Mutating a nanobody against a 2'-5' RNA ligase family protein

The target, a 2'-5' RNA ligase family protein from Sciscionella: MPEPGTTAVLVLLPEADPLLALADPGMTRPGIPAHIALSYPFLPRDQVTAAVTERIGALLAGTGPCEVVLEEISTAPGFVAVDVPSLQPLADRLRRAWPELVPYGGRFGSAPRTHLTVGMGGTDHEAALLTDRLRERLPVRGTVREAVLVTLGGAGWETLHTIPLC

The starting nanobody, numbered sequentially: QVQLQESGGGLVQPGGSLRLSCAASGSISDMYNMGWYRQTPGNQRELVATISFRGRTEYADSLKGRFTISRENAENTVYLQMNSLKPEDTAIYYCKYVLYDALYGVGVYWGQGTQVTVSS

Modelled complex:
């Protein structure tokens, strides 16, 4: 579990929320909408100044893409996601601007591909079933509207700042 | 970083029992699945048993009834109880740790392995 005050930069993709419903209960994470992480963890909340939020805006605002297509499934044990390579350049810009930040503390590799998780934490059988269901629903198009800087508080993840992308 | 420590292997007679353990330390979370796999020379690692962080288990069909996987969350440890051991159970047993996080990240870690030998 991440510590309170952990932050992330995300793209929310409500068009993909119905895909999350394909997962059996052993594969779901309730209360988390469909999203793609551009930077996670980002700076601790107490280091997120106005200058930091302005810099995120300068790197990302208005740059596009305005649409993503969800089509390629990727998997790991008990884990099913859809690749979102069109957002990788945004994640790469944030990583280059804050090279001291290590994605997921290094637990998931040094430069994880941008992706939308559909289900996780289940058995390999449950992941295989989810993969089959997901394949029948792809491709899905989504509109990229904004990135959000979020922080983990006592009641869950909260939005600190919104960056228009398109 | 995550470090995994397997223990409990060794030499045992046919029909005997062993209990393997795998303790995780380092940058760990409550959202992890663990499992045991085994490997004989010249073959790929094969599933023995897994347990999800929600307590759901899977076993290789041939091992049901003889092997039981369990977890002790207070110590971040997973156990494999192996009963009625047969010579064909001789293998290196590897612990696998799959870490999930709040924003749908996943990482896979393997232990170094522990030898189990079933021989008279």
């Amino acid at each position: 579990m991440p510590e309170p005050g952990t932050t992330a930069v995300l793209v929310l993709l409500p068009e993909a929320d119905p895909l999350l419903a394909l997962a059996d209960p052993g594969m779901t994470r309730p209360g988390i909408p469909a999203h793609i992480a551009l930077s996670y963890p980002f700076l601790p909340r107490d280091q997120v100044t106005a200058a930091v939020t302005e810099r995120i805006g300068a790197l990302l605002a208005g740059t596009g893409p305005c649409e993503v297509v969800l089509e390629e499934i990727s998997t790991a044990p008990g884990f099913v996601a859809v690749d979102v390579p069109s957002l990788q350049p945004l994640a790469d810009r944030l990583r280059r601007a804050w090279p001291e930040l290590v994605p997921y503390g290094g637990r998931f590799g040094s430069a994880p591909r941008t992706h939308l998780t559909v289900g996780m934490g289940g058995t390999d059988h449950e992941a295989a079933l989810l993969t089959d269901r997901l394949r029948e629903r792809l491709p899905v198009r989504g509109t990229v509207r904004e990135a959000v800087l979020v922080t983990l508080g006592g009641a869950g993840w909260e939005t600190l700042h919104t960056i228009p992308l398109c | 970083q995550v470090q995994l420590q397997e223990s409990g292997g060794g030499l045992v007679q046919p029909g005997g029992s062993l209990r393997l353990s795998c303790a995780a330390s380092g940058s760990i979370s409550d959202m992890y699945n663990m499992g045991w796999y085994r490997q004989t020379p010249g073959n790929q690692r094969e599933l023995v048993a897994t347990i999800s962080f929600r307590g759901r288990t899977e076993y290789a069909d041939s091992l049901k009834g003889r092997f039981t996987i369990s977890r002790e969350n207070a110590e971040n440890t997973v156990y494999l109880q192996m009963n009625s051991l047969k010579p064909e159970d001789t293998a290196i047993y590897y612990c696998k740790y799959v870490l999930y996080d709040a924003l749908y990240g996943v990482g896979v870690y393997w232990g170094q392995g522990t030898q189990v030998t079933v021989s008279s």

All structures and outcomes here were computed, and no affinity was measured.

The first mutant carried Asp30→Ser in CDR1 and Val98→Ile, Tyr100→Phe and Val106→Ala in CDR3. It was predicted to bind far worse than the starting design, which remained the reference, and could not be placed confidently on the target. Tyr100 had hydrogen-bonded to the backbone of target Pro77, while Val106 had rested against target Ala76, Phe79 and Phe108. Losing a hydroxyl and trimming a hydrophobic side chain may both have mattered.

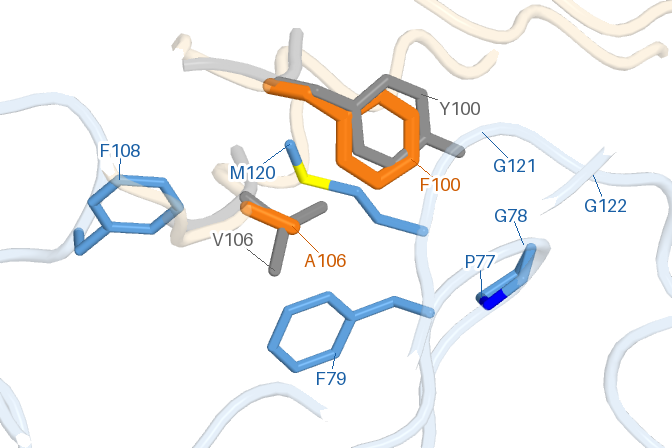
Tyr100→Phe and Val106→Ala near target Pro77, Phe79 and Phe108, with old side chains gray, new ones orange and target residues blue. Dashes in these pictures mark polar contacts in a single prediction; the text counts only contacts that most of the models share.

Met31→Val in CDR1 with Val108→Glu in CDR3 was expected to enhance affinity greatly, and this mutant became the reference. Met31 had leaned on target Met120, whereas valine only grazed target Thr28 and Gly121. Glu108 kept the contact with target Pro77. Nearby, binder Asp30 gained a hydrogen bond to the backbone of target Met1, although some CDR2 contacts were lost. The contacts do not clearly explain so large a gain.

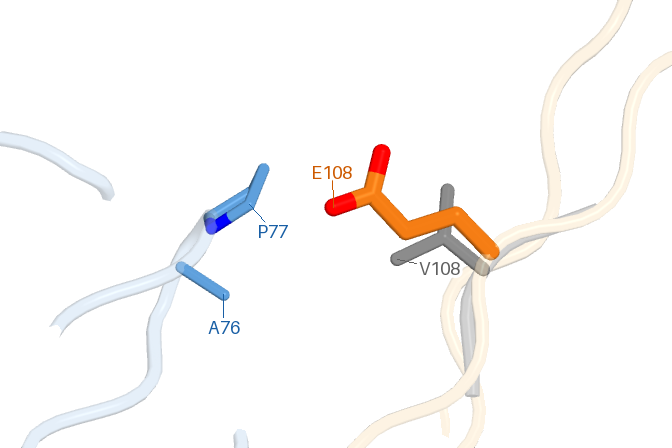
Val108→Glu beside target Ala76 and Pro77.

Changing CDR3 through Asp101→Glu, Leu103→Tyr, Gly105→Met and Tyr109→Gln gave a mutant predicted to bind much more weakly. No reliable complex emerged. Leu103 had nestled among target Leu10, His35, Tyr40 and Trp157, and Tyr109 had hydrogen-bonded to the backbone of target Arg107. Three of the replacements added bulk, perhaps crowding the loop.

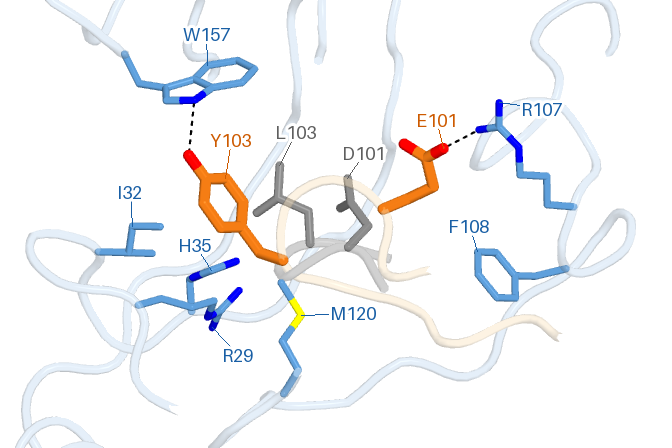
Leu103→Tyr and Asp101→Glu near target His35, Phe108 and Trp157.

Arg54→Met in CDR2, joined by Leu103→Phe, Gly107→Tyr and Tyr109→Trp in CDR3, was predicted to be very harmful. Phe103 reached further, to target Ala8 and Ile32, and Tyr107 met target Tyr104 and Phe108. However, the hydrogen bonds from binder positions 54 and 109 to the backbones of target Pro25 and Arg107 disappeared. Extra aromatic contact apparently could not compensate.

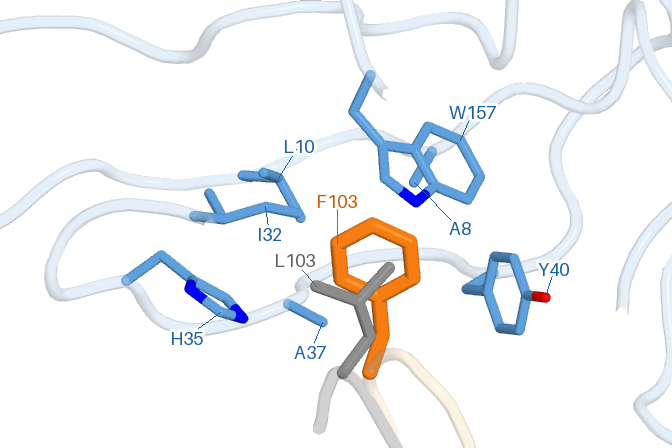
Leu103→Phe among target Leu10, Ile32, His35, Tyr40 and Trp157.

The next mutant combined Leu99→Tyr, Tyr100→Phe, Leu103→Ala and Tyr104→Leu in CDR3, and was expected to reduce affinity sharply. Tyr99 still met target Phe108, and Leu104 shifted away from target Tyr40 toward Pro103 and Pro112. Phe100 kept its neighbors but lost the hydrogen bond to target Pro77, while Ala103 reached only target Tyr40. These last two losses were plausible causes.

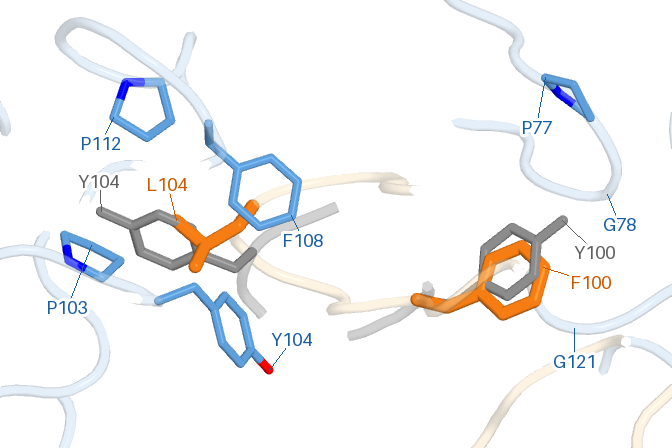
Tyr104→Leu and Tyr100→Phe near target Pro77, Pro103, Phe108 and Pro112.

With Ser27→Tyr and Asn33→Tyr in CDR1, Phe53→Ser in CDR2 and Gly105→Val in CDR3, the nanobody was predicted to bind far worse. Its position on the target became uncertain. Of the original residues, only Asn33 had made close contacts, lying against target Gly121 and hydrogen-bonding to the backbone of Gly122. A large ring may fit poorly where a small amide meets exposed backbone.

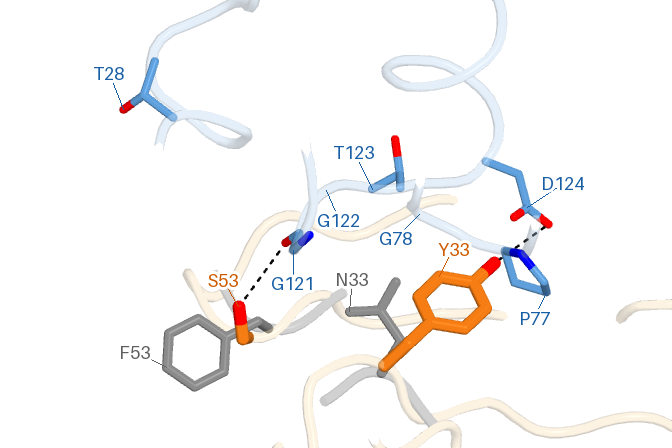
Asn33→Tyr and Phe53→Ser near target Thr28, Gly121 and Gly122.

A large reduction in affinity was expected from Ile28→Pro in CDR1 with Tyr104→Phe in CDR3. Pro28 made a new contact with target Arg107. Phe104 retained target Tyr40 and Phe108 as neighbors and added Ala37 and Tyr104. These gains do not explain the outcome, though proline may have strained CDR1.

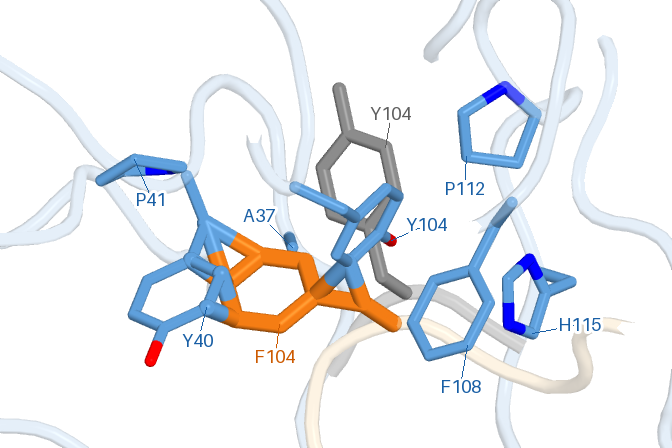
Tyr104→Phe among target Ala37, Tyr40, Tyr104 and Phe108.

Ser52→His in CDR2 and Val106→Pro in CDR3 were together predicted to be very harmful, and gave no trustworthy binding arrangement. Ser52 had sat against target Gly122, where a ring might lack room. Proline replaced the valine beside target Ala76 and Phe79 and would restrict the loop's backbone, but the two effects could not be separated.

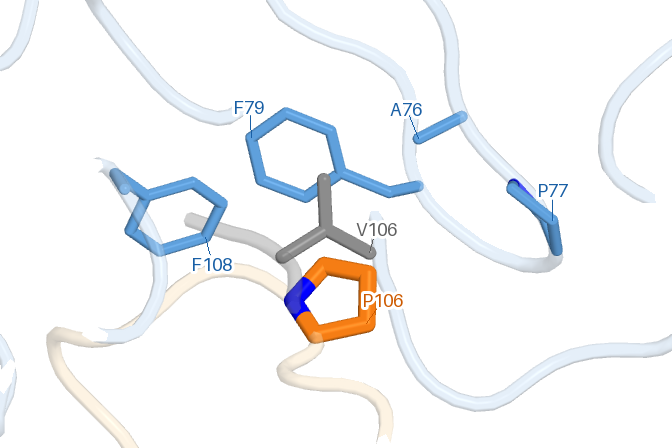
Val106→Pro near target Ala76, Phe79 and Phe108.

The mutant with Asn33→Ala in CDR1 and Tyr104→Trp in CDR3 was predicted to bind much more weakly. It too lacked a dependable placement. Alanine has no side-chain group to replace the hydrogen bond to target Gly122, and tryptophan may have been too bulky beside target Tyr40 and Phe108.

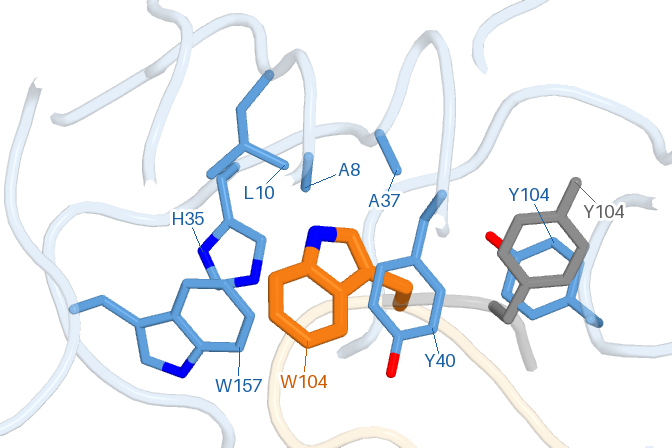
Tyr104→Trp near target His35, Tyr40 and Trp157.

Asp30→Ala in CDR1, Ser52→Thr in CDR2, and Tyr104→Arg and Val106→Arg in CDR3 were expected to reduce affinity greatly. The complex could not be modelled with confidence. Alanine removed the carboxylate that had bonded to target Met1. Both arginines put charge where binder residues had met aromatic or nonpolar surfaces, possibly at a high cost in lost hydration.

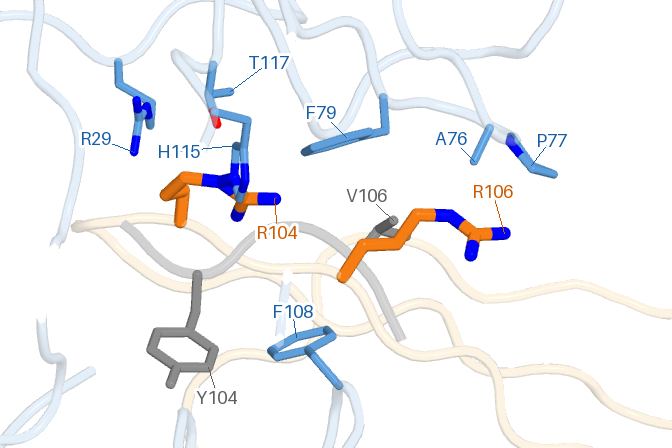
Tyr104→Arg and Val106→Arg near target Arg29, Phe79 and Phe108.

Within CDR1, Ser29→Trp with Asp30→Val was predicted to bind far worse, again without a settled position. Ser29 had made no lasting target contact, so tryptophan added bulk with no evident partner. Valine could not reproduce the side-chain hydrogen bond from Asp30 to target Met1.

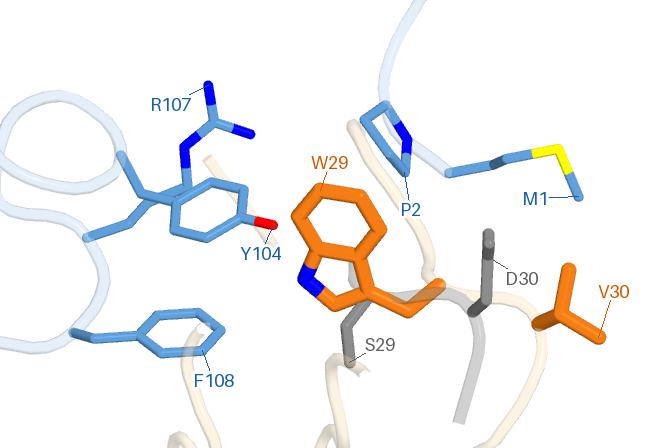
Ser29→Trp and Asp30→Val near target Met1, Pro2 and Arg107.

Ser52→Asn in CDR2 came next, with Tyr100→Asn, Ala102→Leu and Gly107→Phe in CDR3, and the set was predicted to be very harmful. No convincing complex formed. Asn100 gave up the ring that had covered target Gly78, Phe79, Met120 and Gly121. Ala102 had touched target Pro30 while its backbone bonded to Thr117, a close approach that leucine might obstruct.

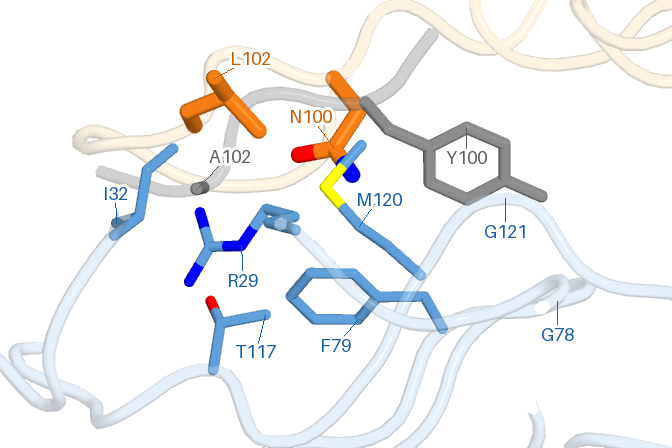
Tyr100→Asn and Ala102→Leu near target Phe79, Thr117 and Met120.

Ser52→Thr and Arg54→Gly in CDR2, with Ala102→Asp and Val106→Pro in CDR3, gave a mutant predicted to bind worse. Thr52 added contact with target Thr123, and Pro106 still met target Ala76 and Phe79, so proline there did not itself prevent a modelled complex. Gly54 lost its hold on target Pro25 and Gly26, and Asp102 lost the backbone bond to target Thr117. Those losses were the likelier causes.

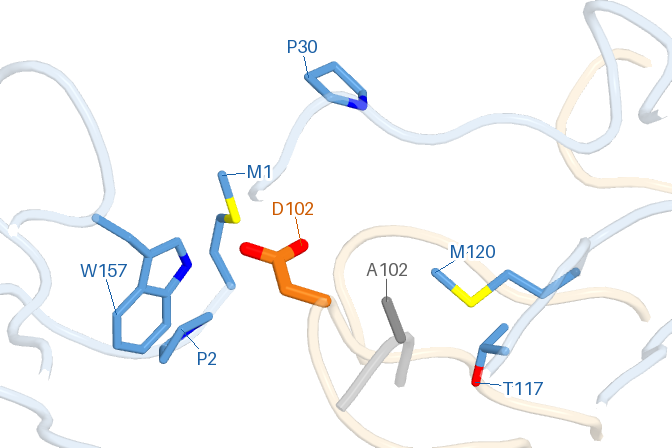
Ala102→Asp near target Pro30, Thr117 and Met120.

Affinity was expected to fall steeply with Leu99→Ile, Asp101→Val, Tyr104→Gln and Tyr109→Met, all in CDR3. Ile99 stayed against target Phe108, Val101 met target Tyr40 and Tyr104, and Gln104 hydrogen-bonded to the backbone of target Tyr40. However, Met109 lost the bond to target Arg107, and binder Asp30 let go of target Met1. New contacts had seemingly come at the expense of more useful ones.

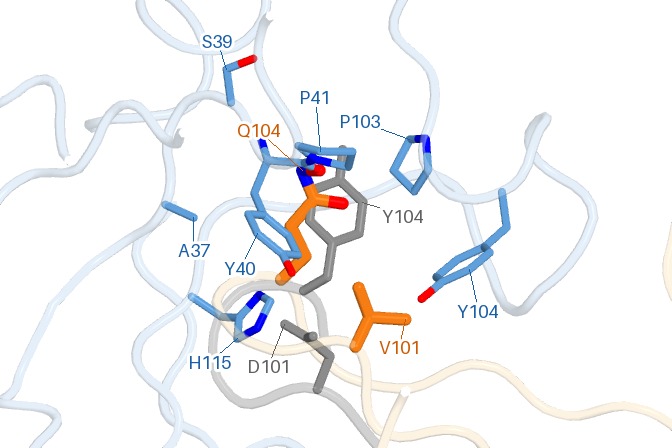
Tyr104→Gln and Asp101→Val near target Tyr40, Pro103 and Tyr104.

A mutant bearing Asp30→Leu in CDR1, Arg54→Ser in CDR2, and Val106→Met and Tyr109→Arg in CDR3 was predicted to bind much more weakly. Its placement was unreliable. It altered the residues that had bonded to the backbones of target Met1, Pro25 and Arg107, and lengthened the side chain beside target Phe79. Arg109 may also have been repelled by target Arg107.

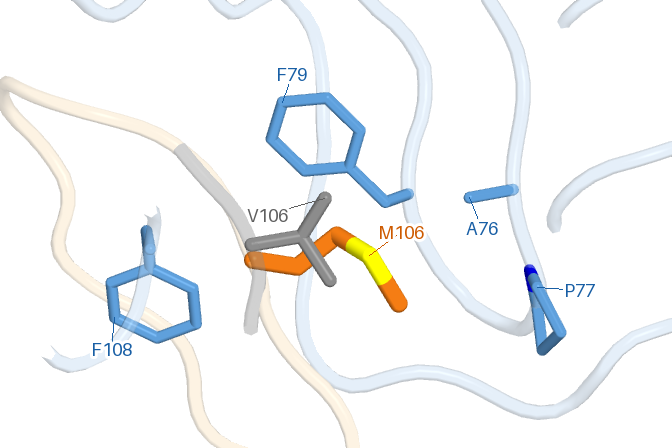
Val106→Met near target Ala76, Pro77 and Phe79.

Ser52→Thr in CDR2, with Leu103→Arg, Tyr104→Ala and Gly107→Ala in CDR3, was predicted to bind more tightly, and this mutant became the reference. Thr52 touched target Thr123 as well as Gly122. Arg103 gave up target Leu10 and Trp157 but lay along His35, Ala37 and Tyr40, hydrogen-bonding to the last. Arginine can suit such a site because its long stem offers nonpolar contact and its tip donates hydrogen bonds. Ala104 met target Tyr104 and Phe108, and Ala107 turned a glancing contact with target Phe108 into a close one. The smaller residue at 104 may have made room for arginine, but no mutation was tested alone.

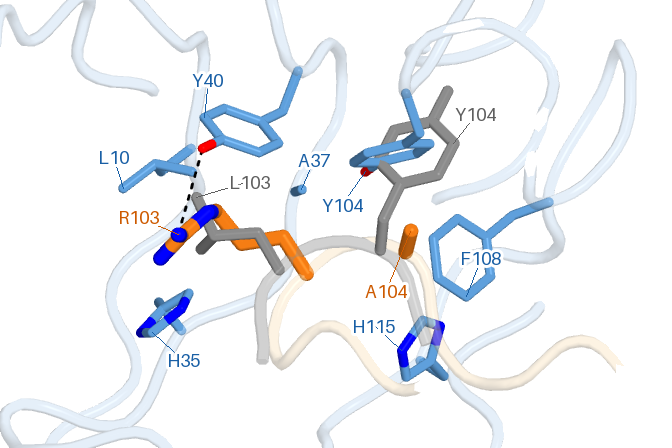
Leu103→Arg and Tyr104→Ala among target His35, Ala37, Tyr40, Tyr104 and Phe108.

Asp101→Gly, Ala104→Asp, Gly105→Arg and Tyr109→Asn in CDR3 were expected to reduce affinity greatly, and left the complex poorly defined. Asp101 and Ala104 had both rested against target Tyr104 and Phe108. Glycine removed one side chain from those rings and aspartate put a new charge beside them. Arg105 may have crowded the loop, while Asn109 was probably too short to reach the backbone of target Arg107.

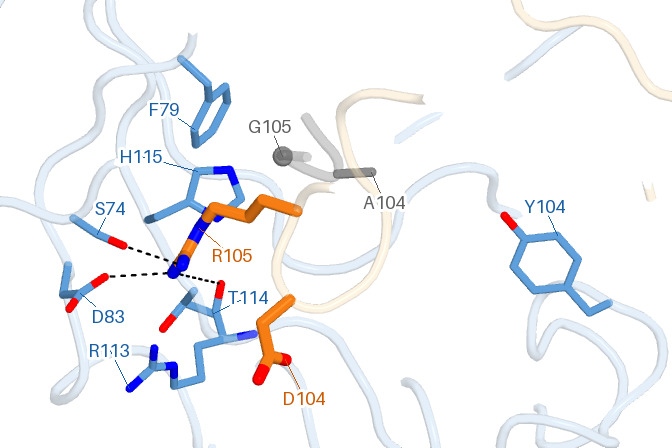
Gly105→Arg and Ala104→Asp near target Phe79, Tyr104 and His115.

The best design therefore carried Met31→Val, Ser52→Thr, Leu103→Arg, Tyr104→Ala, Gly107→Ala and Val108→Glu. It had a confidently modelled interface and was predicted to bind far better than the starting nanobody.

Its sequence: QVQLQESGGGLVQPGGSLRLSCAASGSISDVYNMGWYRQTPGNQRELVATITFRGRTEYADSLKGRFTISRENAENTVYLQMNSLKPEDTAIYYCKYVLYDARAGVAEYWGQGTQVTVSS

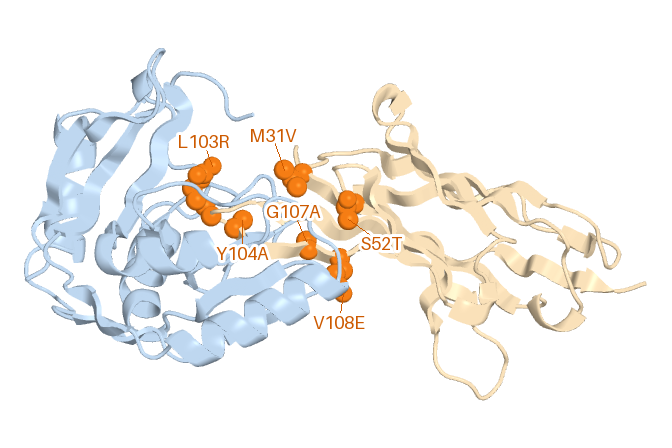
The whole final complex, with the target pale blue, the binder pale orange and side chains that differ from the start shown as orange spheres.

Against this target, the predictions favored an interface carried mainly by CDR3. Binder Tyr100 supplied both a ring and a hydrogen bond along the target's Pro77 loop. Compact residues suited binder positions 102, 104, 106 and 107, near target Pro30, Tyr104, Phe79 and Phe108, with Leu99 and Asp101 also against that last ring. Arginine at 103, accompanied by alanine at 104, reached target Tyr40, and binder Glu108 lay against target Pro77.

Around that loop, the predictions favored keeping binder Asp30, Asn33, Arg54 and Tyr109 for hydrogen bonds to the target backbone, Arg56 for a salt bridge with target Glu126, and a small hydroxyl-bearing residue at 52. They disfavored combinations that removed those backbone bonds, added bulk at 102 or 105, or put charge at 104 or 106. Because every mutant changed several positions, these preferences remain inferences.